# Shaping an antibody interface against toxin Y4kP

Target, toxin Y4kP from Hyphomicrobiales: MSRKRIRWTKRALRRLDEIGAHIEKDNPEAAARVIARIVTAAEHLAEQPAMGRIGRIKATRELVLVDIPYIVPYRINGDTVEIVTVMHAAQRWPQTL

Starting antibody Fv, with its heavy chain (HC) and light chain (LC) each numbered sequentially: VH: EVTLKESGPALVKPTQTLTLTCTFSGFSLSTKGMGVGWIRQPPGKALEWLANIYRLDVKFYNPSLKNRLTISKDTSKNQVVLTMTNMDPVDTATYYCARISFDDPPVWGQGTMVTVSS VL: DIQMTQSPSSLSASVGDRVTITCLASEDIDDDLAWYQQKPGKAPKLLIYAASKLASGVPSRFSGSGSGTDYTLTISSLQPEDFATYYCQQGYIYPWTFGGGTKVEIK

Co-folded model of the target and the binder:
């Protein structure tokens, strides 16, 4: 099976930085661990692009992290997995991504 | 005022590992959205992006060079280090570091010329 | 990877000329495009970022326009100090990529 390429959109990268900044207010060490966990989880999509559930937004999938309250919406475009954003599990889902 | 300066050897032999240090002032990698990137330019050729590192240790590498590059930071020293293994004459270039940011335009160092030759 | 195709690769112009340089991205880059000027032996100098925003200290004769995949750098009245090589660069998706450059020479 061929490995997909992972594309981090600028929106997704900005969300990682925002999440990290929010956590750092209370726990700087936890911020680094949470960001690393999200990035590592998203990188597994290269090997297993269908491991995320069918997303709420048409033509998307969602990687749900079981150990931290984050969800990674993504799309599969040919040989590329595009990381669209990173959402906190309690966030309201937008109509479009 | 943001400044960056690249330092390292001017001459490297084939197969050796290149280590470059970017020392900067006027910003900190502890600030939200801040990062440092590396770009090179072979003589007479176009610019080529190498790697980025952001404040939360999020790293990206040019996939054509991924197995040869390592980027790291020392926030307390205002330094970022790039290493590149198995150097070859085709890697002869000027190497630049730059402050990168989600909100602010990039700022480049002046570059350092690295020649790879026997 | 997003391929950045610059045209022309070189041009000759006289002082006072209006110069346009184009950059075509192989896919939409959402205005995450920069223009650089580079003179021999010097580091690239940022001119335009976010497709159309003028960098600090850059003369107003430089302007950027375009969207999606098609971008343009314009020099409204070429000056002697503007003879240089110009590069576009996308920063929207990794790997970041540069155009091949446009050399602007004295006619």
């Amino acid at each position: 099976m061929s490995r997909k390429r992972i594309r981090w959109t600028k929106r997704a990268l900005r969300r990682l930085d925002e999440i990290g900044a929010h956590i750092e207010k209370d726990n700087p060490e936890a911020a680094a661990r949470v960001i690393a966990r999200i990035v590592t989880a998203a990188e597994h999509l290269a090997e297993q692009p269908a491991m995320g559930r069918i997303g709420r937004i048409k033509a998307t999938r969602e990687l749900v992290l079981v150990d931290i309250p984050y969800i990674v919406p993504y799309r599969i475009n040919g040989d590329t997995v595009e990381i669209v954003t990173v959402m906190h599990a309690a966030q309201r889902w937008p109509q479009t991504l | 005022e943001v400044t960056l300066k690249e330092s390292g050897p001017a001459l490297v032999k084939p197969t050796q590992t290149l280590t470059l240090t970017c020392t900067f002032s006027g910003f900190s990698l502890s600030t939200k959205g801040m990062g440092v990137g590396w770009i090179r330019q072979p003589p007479g050729k176009a610019l080529e992006w190498l790697a980025n590192i952001y404040r939360l240790d999020v790293k990206f590498y040019n996939p054509s060079l991924k197995n040869r590059l390592t980027i790291s930071k020392d926030t307390s020293k205002n330094q970022v280090v790039l290493t590149m293994t198995n150097m070859d004459p085709v890697d002869t270039a000027t190497y630049y570091c730059a402050r990168i940011s989600f909100d602010d335009p990039p700022v480049w160092g002046q570059g350092t010329m690295v020649t790879v030759s026997s | 990877d997003i391929q950045m195709t610059q045209s022309p690769s070189s041009l000759s112009a006289s002082v006072g000329d209006r110069v346009t340089i184009t950059c075509l991205a192989s896919e939409d880059i959402d205005d995450d495009l920069a223009w650089y000027q580079q003179k021999p032996g010097k580091a690239p100098k940022l001119l335009i970022y976010a497709a159309s925003k003028l960098a600090s200290g850059v003369p107003s004769r430089f302007s950027g326009s375009g969207s999606g995949t098609d971008y343009t750098l314009t020099i409204s009245s070429l000056q002697p100090e503007d003879f240089a090589t110009y590069y576009c660069q996308q920063g929207y998706i990794y790997p970041w990529t540069f155009g091949g450059g446009t050399k602007v020479e004295i006619k």

All structures and binding effects described here are computational predictions, not experimental measurements.

## Charged contacts in CDR-H1, CDR-H2 and CDR-L1

The first variant, HC Lys32Ser, replaces a CDR-H1 lysine that rests against Ala21 in a target helix. Predicted binding is essentially unchanged. The serine gives up that packing and hydrogen-bonds to target Asp17 instead, so one modest contact probably offsets the loss of another. The starting antibody remains the working design, the best so far and the basis for the next variant.

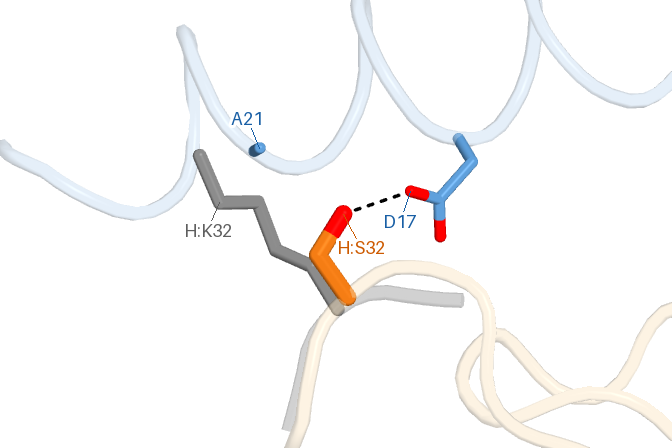
HC Lys32Ser near target Asp17 and Ala21, with the old side chain in gray, the new one in orange and target residues in blue. The close-ups each come from a single predicted structure, whose polar contacts are dashed; the text counts only contacts that most of the models share.

HC Arg55Tyr changes a CDR-H2 arginine that forms salt bridges with target Asp17 and Glu24 and hydrogen-bonds to the Asp17 backbone. Predicted affinity falls sharply, and the arginine stays. The variant cannot be placed reliably on the target, so its contacts are unknown. A neutral aromatic ring is probably a poor replacement for a positive group that spans these acidic residues.

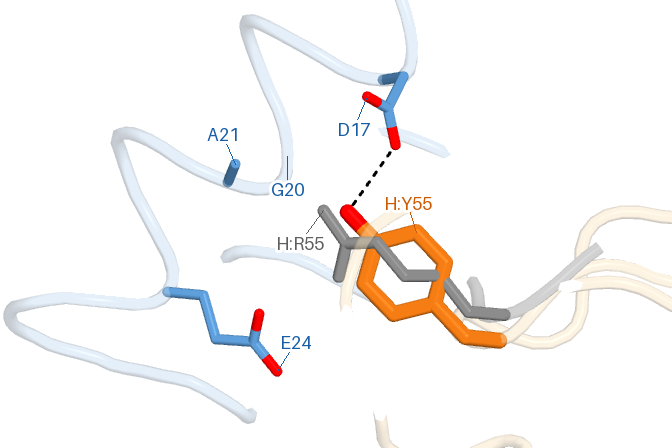
HC Arg55Tyr, shown with target Asp17, Gly20, Ala21 and Glu24.

In CDR-L1, LC Glu27Asp shortens a side chain that pairs with Arg7 on a target strand. Predicted affinity holds about level, and the working design keeps glutamate. Aspartate carries the same charge but makes no lasting contact with the target. This suggests that the salt bridge contributes little, as is common when water competes for the charged groups.

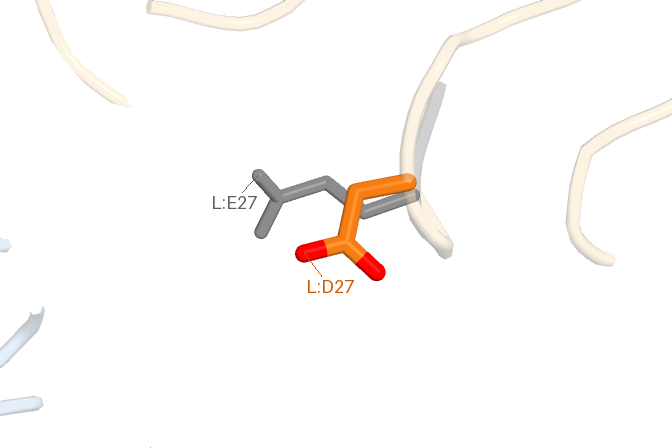
LC Glu27Asp, with the old binder laid onto the new pose and no target residue near enough to draw.

HC Arg55Thr puts a small polar residue in place of the arginine that links target Asp17 and Glu24. Predicted binding is greatly reduced, and the substitution is set aside. No dependable arrangement of the complex emerges. Threonine can donate a hydrogen bond, but it likely lacks both the reach and the charge that this site calls for.

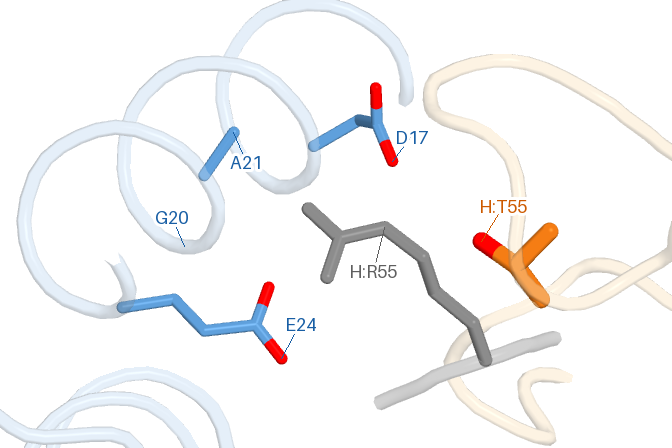
HC Arg55Thr beside target Asp17, Gly20, Ala21 and Glu24.

HC Arg55Lys offers target Asp17 and Glu24 a different positive partner. The modelled interface deteriorates, though less than with tyrosine or threonine, and arginine is retained. Lysine only grazes target Asp17, Ala21 and Glu24, and the antibody shifts. HC Lys32 loses its contact with target Ala21, HC Phe102 with target Asp17, and LC Asp1 with target Arg5. In exchange, LC Glu27 and LC Ile93 engage target Arg5, and LC Tyr92 leans on target Arg7. Charge alone appears insufficient: arginine's broad guanidinium group can bridge partners that a compact amine may struggle to reach together.

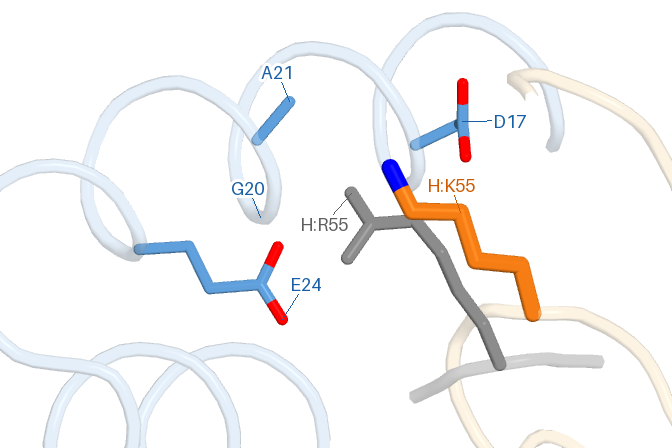
HC Arg55Lys with target Asp17, Gly20, Ala21 and Glu24.

## The HC loops along the target helices

HC Val58Ile enlarges a CDR-H2 residue that only brushes target Ile35 and Val39. Predicted binding is about the same, so valine stays. The isoleucine settles against target Leu16 and Ile35, a chemically sensible match between nonpolar side chains. The contacts do not explain why this closer packing brings no gain.

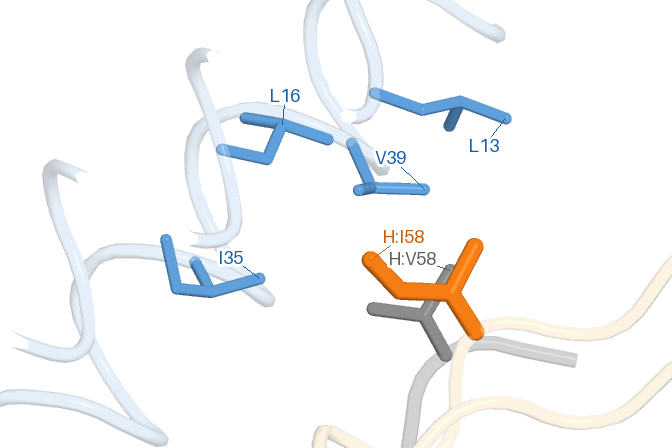
HC Val58Ile near target Leu13, Leu16, Ile35 and Val39.

HC Val58Met swaps the same valine, at the fringe of target Ile35 and Val39, for a longer and more flexible side chain. The modelled interface is no better or worse to any clear degree, and the working design is kept. Methionine reaches target Leu16. With valine, isoleucine and methionine faring alike, the position seems tolerant of hydrophobic residues of different shapes.

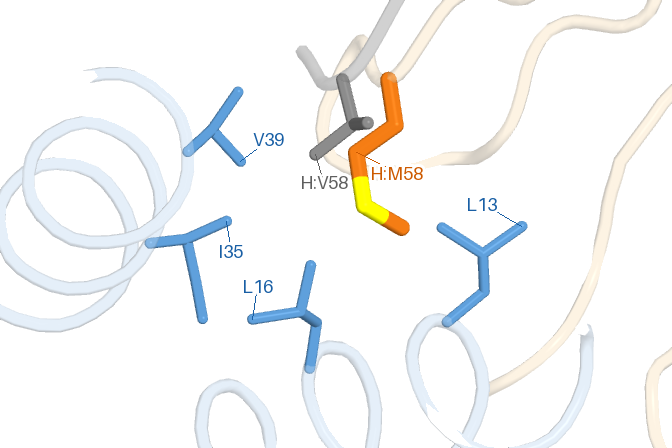
HC Val58Met with target Leu13, Leu16, Ile35 and Val39.

In CDR-H3, HC Phe102Ser replaces a residue whose ring lies against target Leu13, Arg14 and Asp17 and whose backbone hydrogen-bonds to Arg14. Predicted affinity falls, and phenylalanine is retained. Serine has no persistent contact with the target, and neighboring HC Asp103 loses its salt bridge to target Arg14. The ring probably both buries surface and holds the loop where its polar groups can pair.

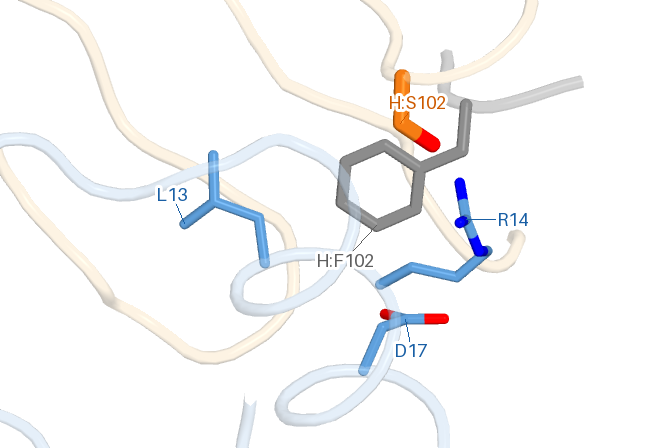
HC Phe102Ser beside target Leu13, Arg14 and Asp17.

HC Arg55Ile exchanges the arginine paired with target Asp17 and Glu24 for a branched hydrocarbon. The modelled interface deteriorates severely, and the variant is dropped. Its position on the target is too uncertain for contacts to be assigned. Isoleucine offers neither charge nor side-chain hydrogen bonds, which presumably leaves the acidic patch without a partner.

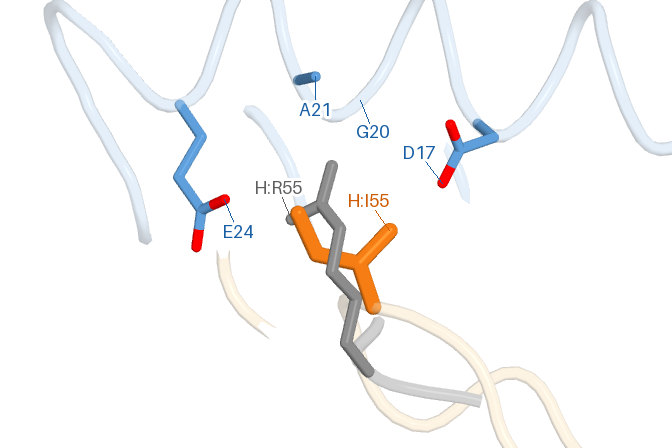
HC Arg55Ile, shown with target Asp17, Gly20, Ala21 and Glu24.

## Around target Trp8, Lys10 and Leu13

HC Phe60Tyr adds a hydroxyl to a CDR-H2 ring that sits against target Trp8 and Leu13. Predicted binding is effectively unchanged, and the substitution is not carried forward. Tyrosine keeps the same partners. Nearby, LC Ile93 gains packing with target Thr9 and Glu82, and LC Tyr94 forms a main-chain hydrogen bond with the target Trp8 backbone. Additional contacts evidently need not mean higher predicted affinity.

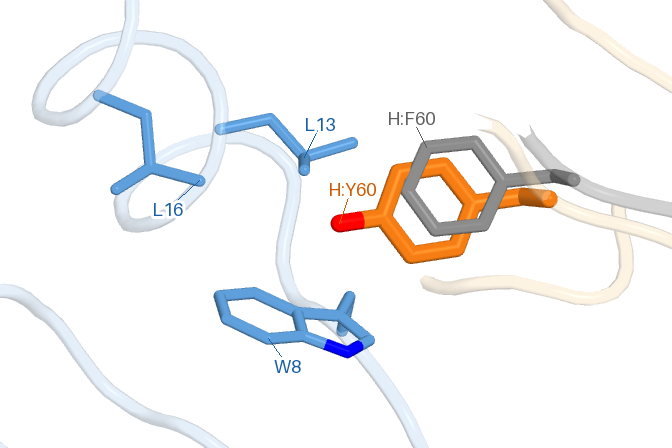
HC Phe60Tyr near target Trp8, Leu13 and Leu16.

LC Asp32Trp places a large aromatic residue where a CDR-L1 aspartate forms a salt bridge with target Lys10. Predicted binding is reduced, so the aspartate stays. Tryptophan still lies against the lysine but cannot balance its charge. Packing at this spot seems to be worth less than the ion pair it replaces.

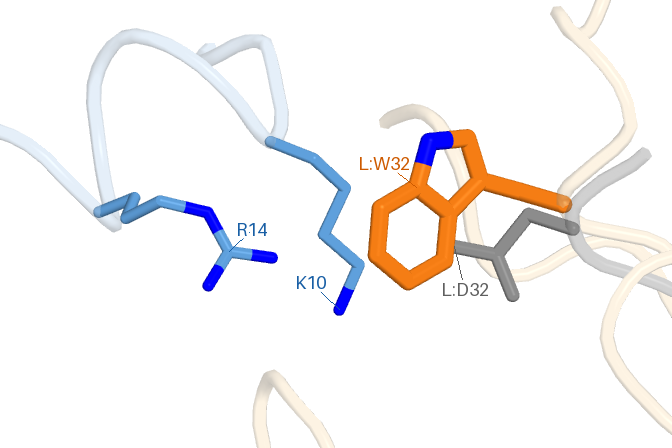
LC Asp32Trp with target Lys10 and Arg14.

HC Phe60His trades the phenyl ring touching target Trp8 and Leu13 for a smaller, more polar one. Predicted affinity rises, and this variant becomes the working design. Histidine contacts the same residues, while LC Ile93 picks up target Thr9 and Glu82. Those LC contacts also appear with tyrosine, without benefit, so they cannot by themselves explain the gain. The smaller ring may simply fit the space more comfortably.

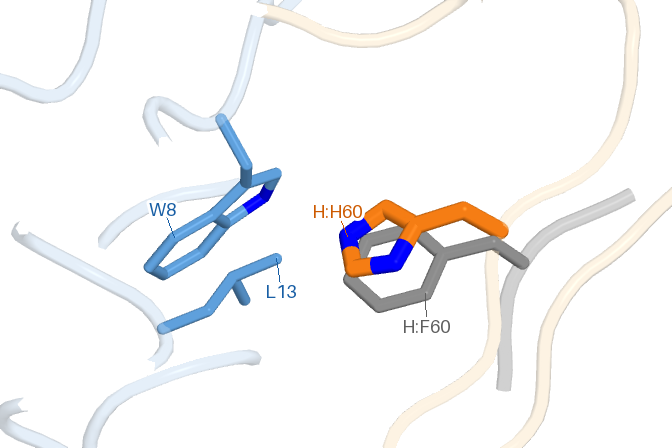
HC Phe60His beside target Trp8 and Leu13.

With HC His60 in place, LC Gly91Asp adds an acidic side chain at a CDR-L3 position that scarcely meets target Lys10. Predicted binding is improved, and the substitution joins the working design. The new aspartate forms a salt bridge with that lysine, which is also paired with LC Asp32. The likely benefit is a fuller set of negative partners around its amine, obtained without giving up an existing interaction.

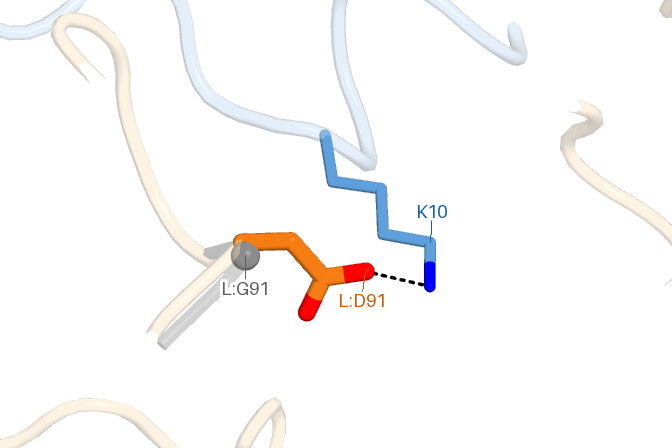
LC Gly91Asp, shown with target Lys10.

Next door, LC Tyr92Phe removes the hydroxyl from a residue that hydrogen-bonds to target Glu82 and, backbone to backbone, to target Lys10. Predicted affinity hardly moves, and tyrosine is kept. Phenylalanine preserves the backbone bond but loses the one to Glu82. That side-chain bond probably adds little, perhaps because water can take its place.

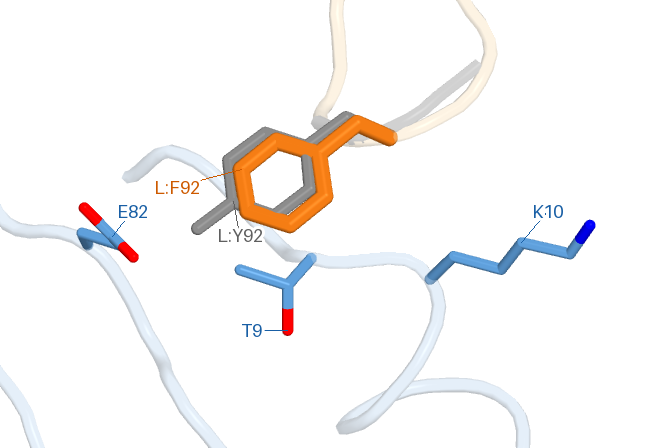
LC Tyr92Phe near target Thr9, Lys10 and Glu82.

## The CDR-H2 and CDR-L3 contact surfaces

HC Arg55Ala trims the arginine that bridges target Asp17 and Glu24 to a methyl group. Predicted affinity falls steeply relative to the working design, which keeps its arginine. Alanine makes no sustained contact with the target. Because so small a residue is unlikely to clash, the result points to the loss of arginine's own interactions as the common problem at this position.

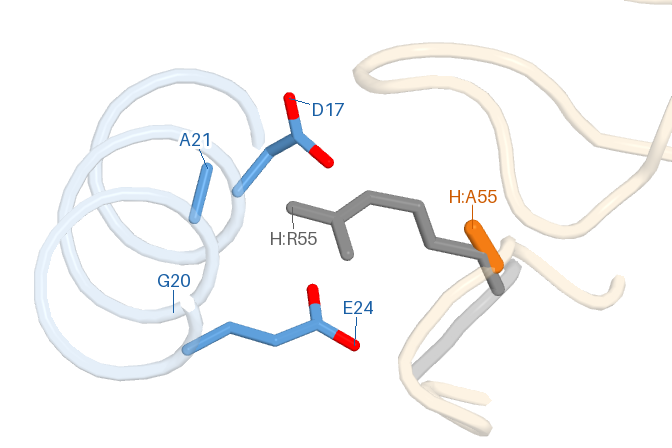
HC Arg55Ala with target Asp17, Gly20, Ala21 and Glu24.

HC His60Leu replaces the imidazole ring against target Trp8 and Leu13 with a branched aliphatic side chain. The modelled interface improves, and leucine enters the working design alongside LC Asp91. It touches the same target residues, so the contacts alone do not account for the difference. One reading fits the whole series: the site prefers something smaller than phenylalanine or tyrosine, and leucine suits its nonpolar neighbors better than histidine does.

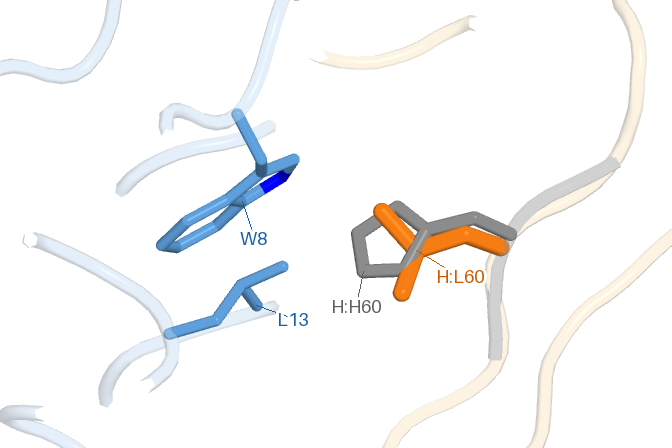
HC His60Leu beside target Trp8 and Leu13.

LC Tyr92Asn substitutes a small amide for the tyrosine that hydrogen-bonds to target Glu82 and the target Lys10 backbone. Predicted binding is much as before, and tyrosine stays. Asparagine retains only the backbone bond. LC Ile93 also loses its packing with target Thr9 and Glu82, and LC Glu27 comes close to the like-charged target Glu82. The contacts leave it unclear why these changes cost so little, but the phenylalanine and asparagine variants both suggest that this position acts mainly through its backbone.

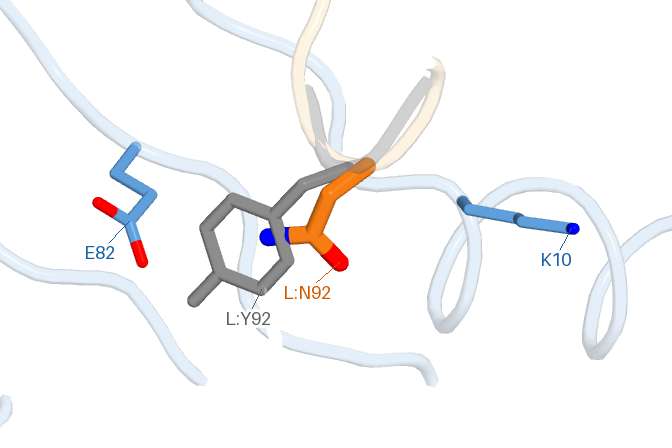
LC Tyr92Asn near target Lys10 and Glu82.

## The interface as a whole

The best design overall carries HC Phe60Leu/LC Gly91Asp. Its predicted binding is greatly improved over the starting antibody, and its interface is modelled with confidence.

Final sequence: VH: EVTLKESGPALVKPTQTLTLTCTFSGFSLSTKGMGVGWIRQPPGKALEWLANIYRLDVKLYNPSLKNRLTISKDTSKNQVVLTMTNMDPVDTATYYCARISFDDPPVWGQGTMVTVSS VL: DIQMTQSPSSLSASVGDRVTITCLASEDIDDDLAWYQQKPGKAPKLLIYAASKLASGVPSRFSGSGSGTDYTLTISSLQPEDFATYYCQQDYIYPWTFGGGTKVEIK

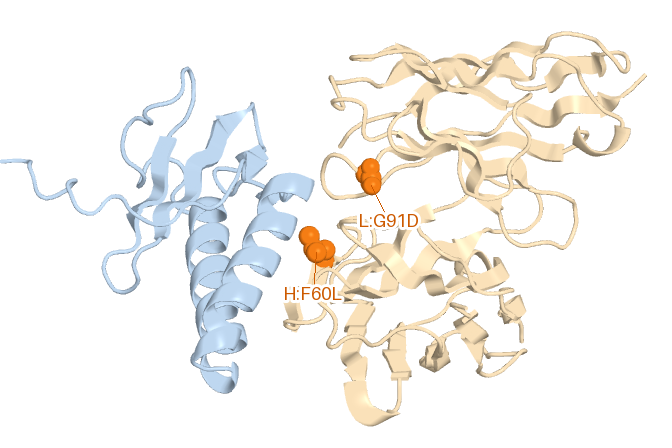
The final complex, with the target in pale blue, the antibody in pale orange and the side chains of HC Leu60 and LC Asp91 as orange spheres.

The predictions favor a binder that answers this target's charges precisely. The strongest preference is for arginine at HC position 55, spanning target Asp17 and Glu24. Target Lys10 is best served, among the variants tried, by aspartates at LC positions 32 and 91. Between these charged sites, the predictions favor fitted hydrophobic packing: phenylalanine at HC position 102 against target Leu13, Arg14 and Asp17, and a compact leucine at HC position 60 against target Trp8 and Leu13.

HC positions 32 and 58 and LC positions 27 and 92 accept the substitutions tried with little predicted effect. The changes to avoid, according to the models, are replacing HC Arg55 even with lysine, reducing HC Phe102 to a small polar residue, trading the charge of LC Asp32 for aromatic bulk, and putting a large ring at HC position 60.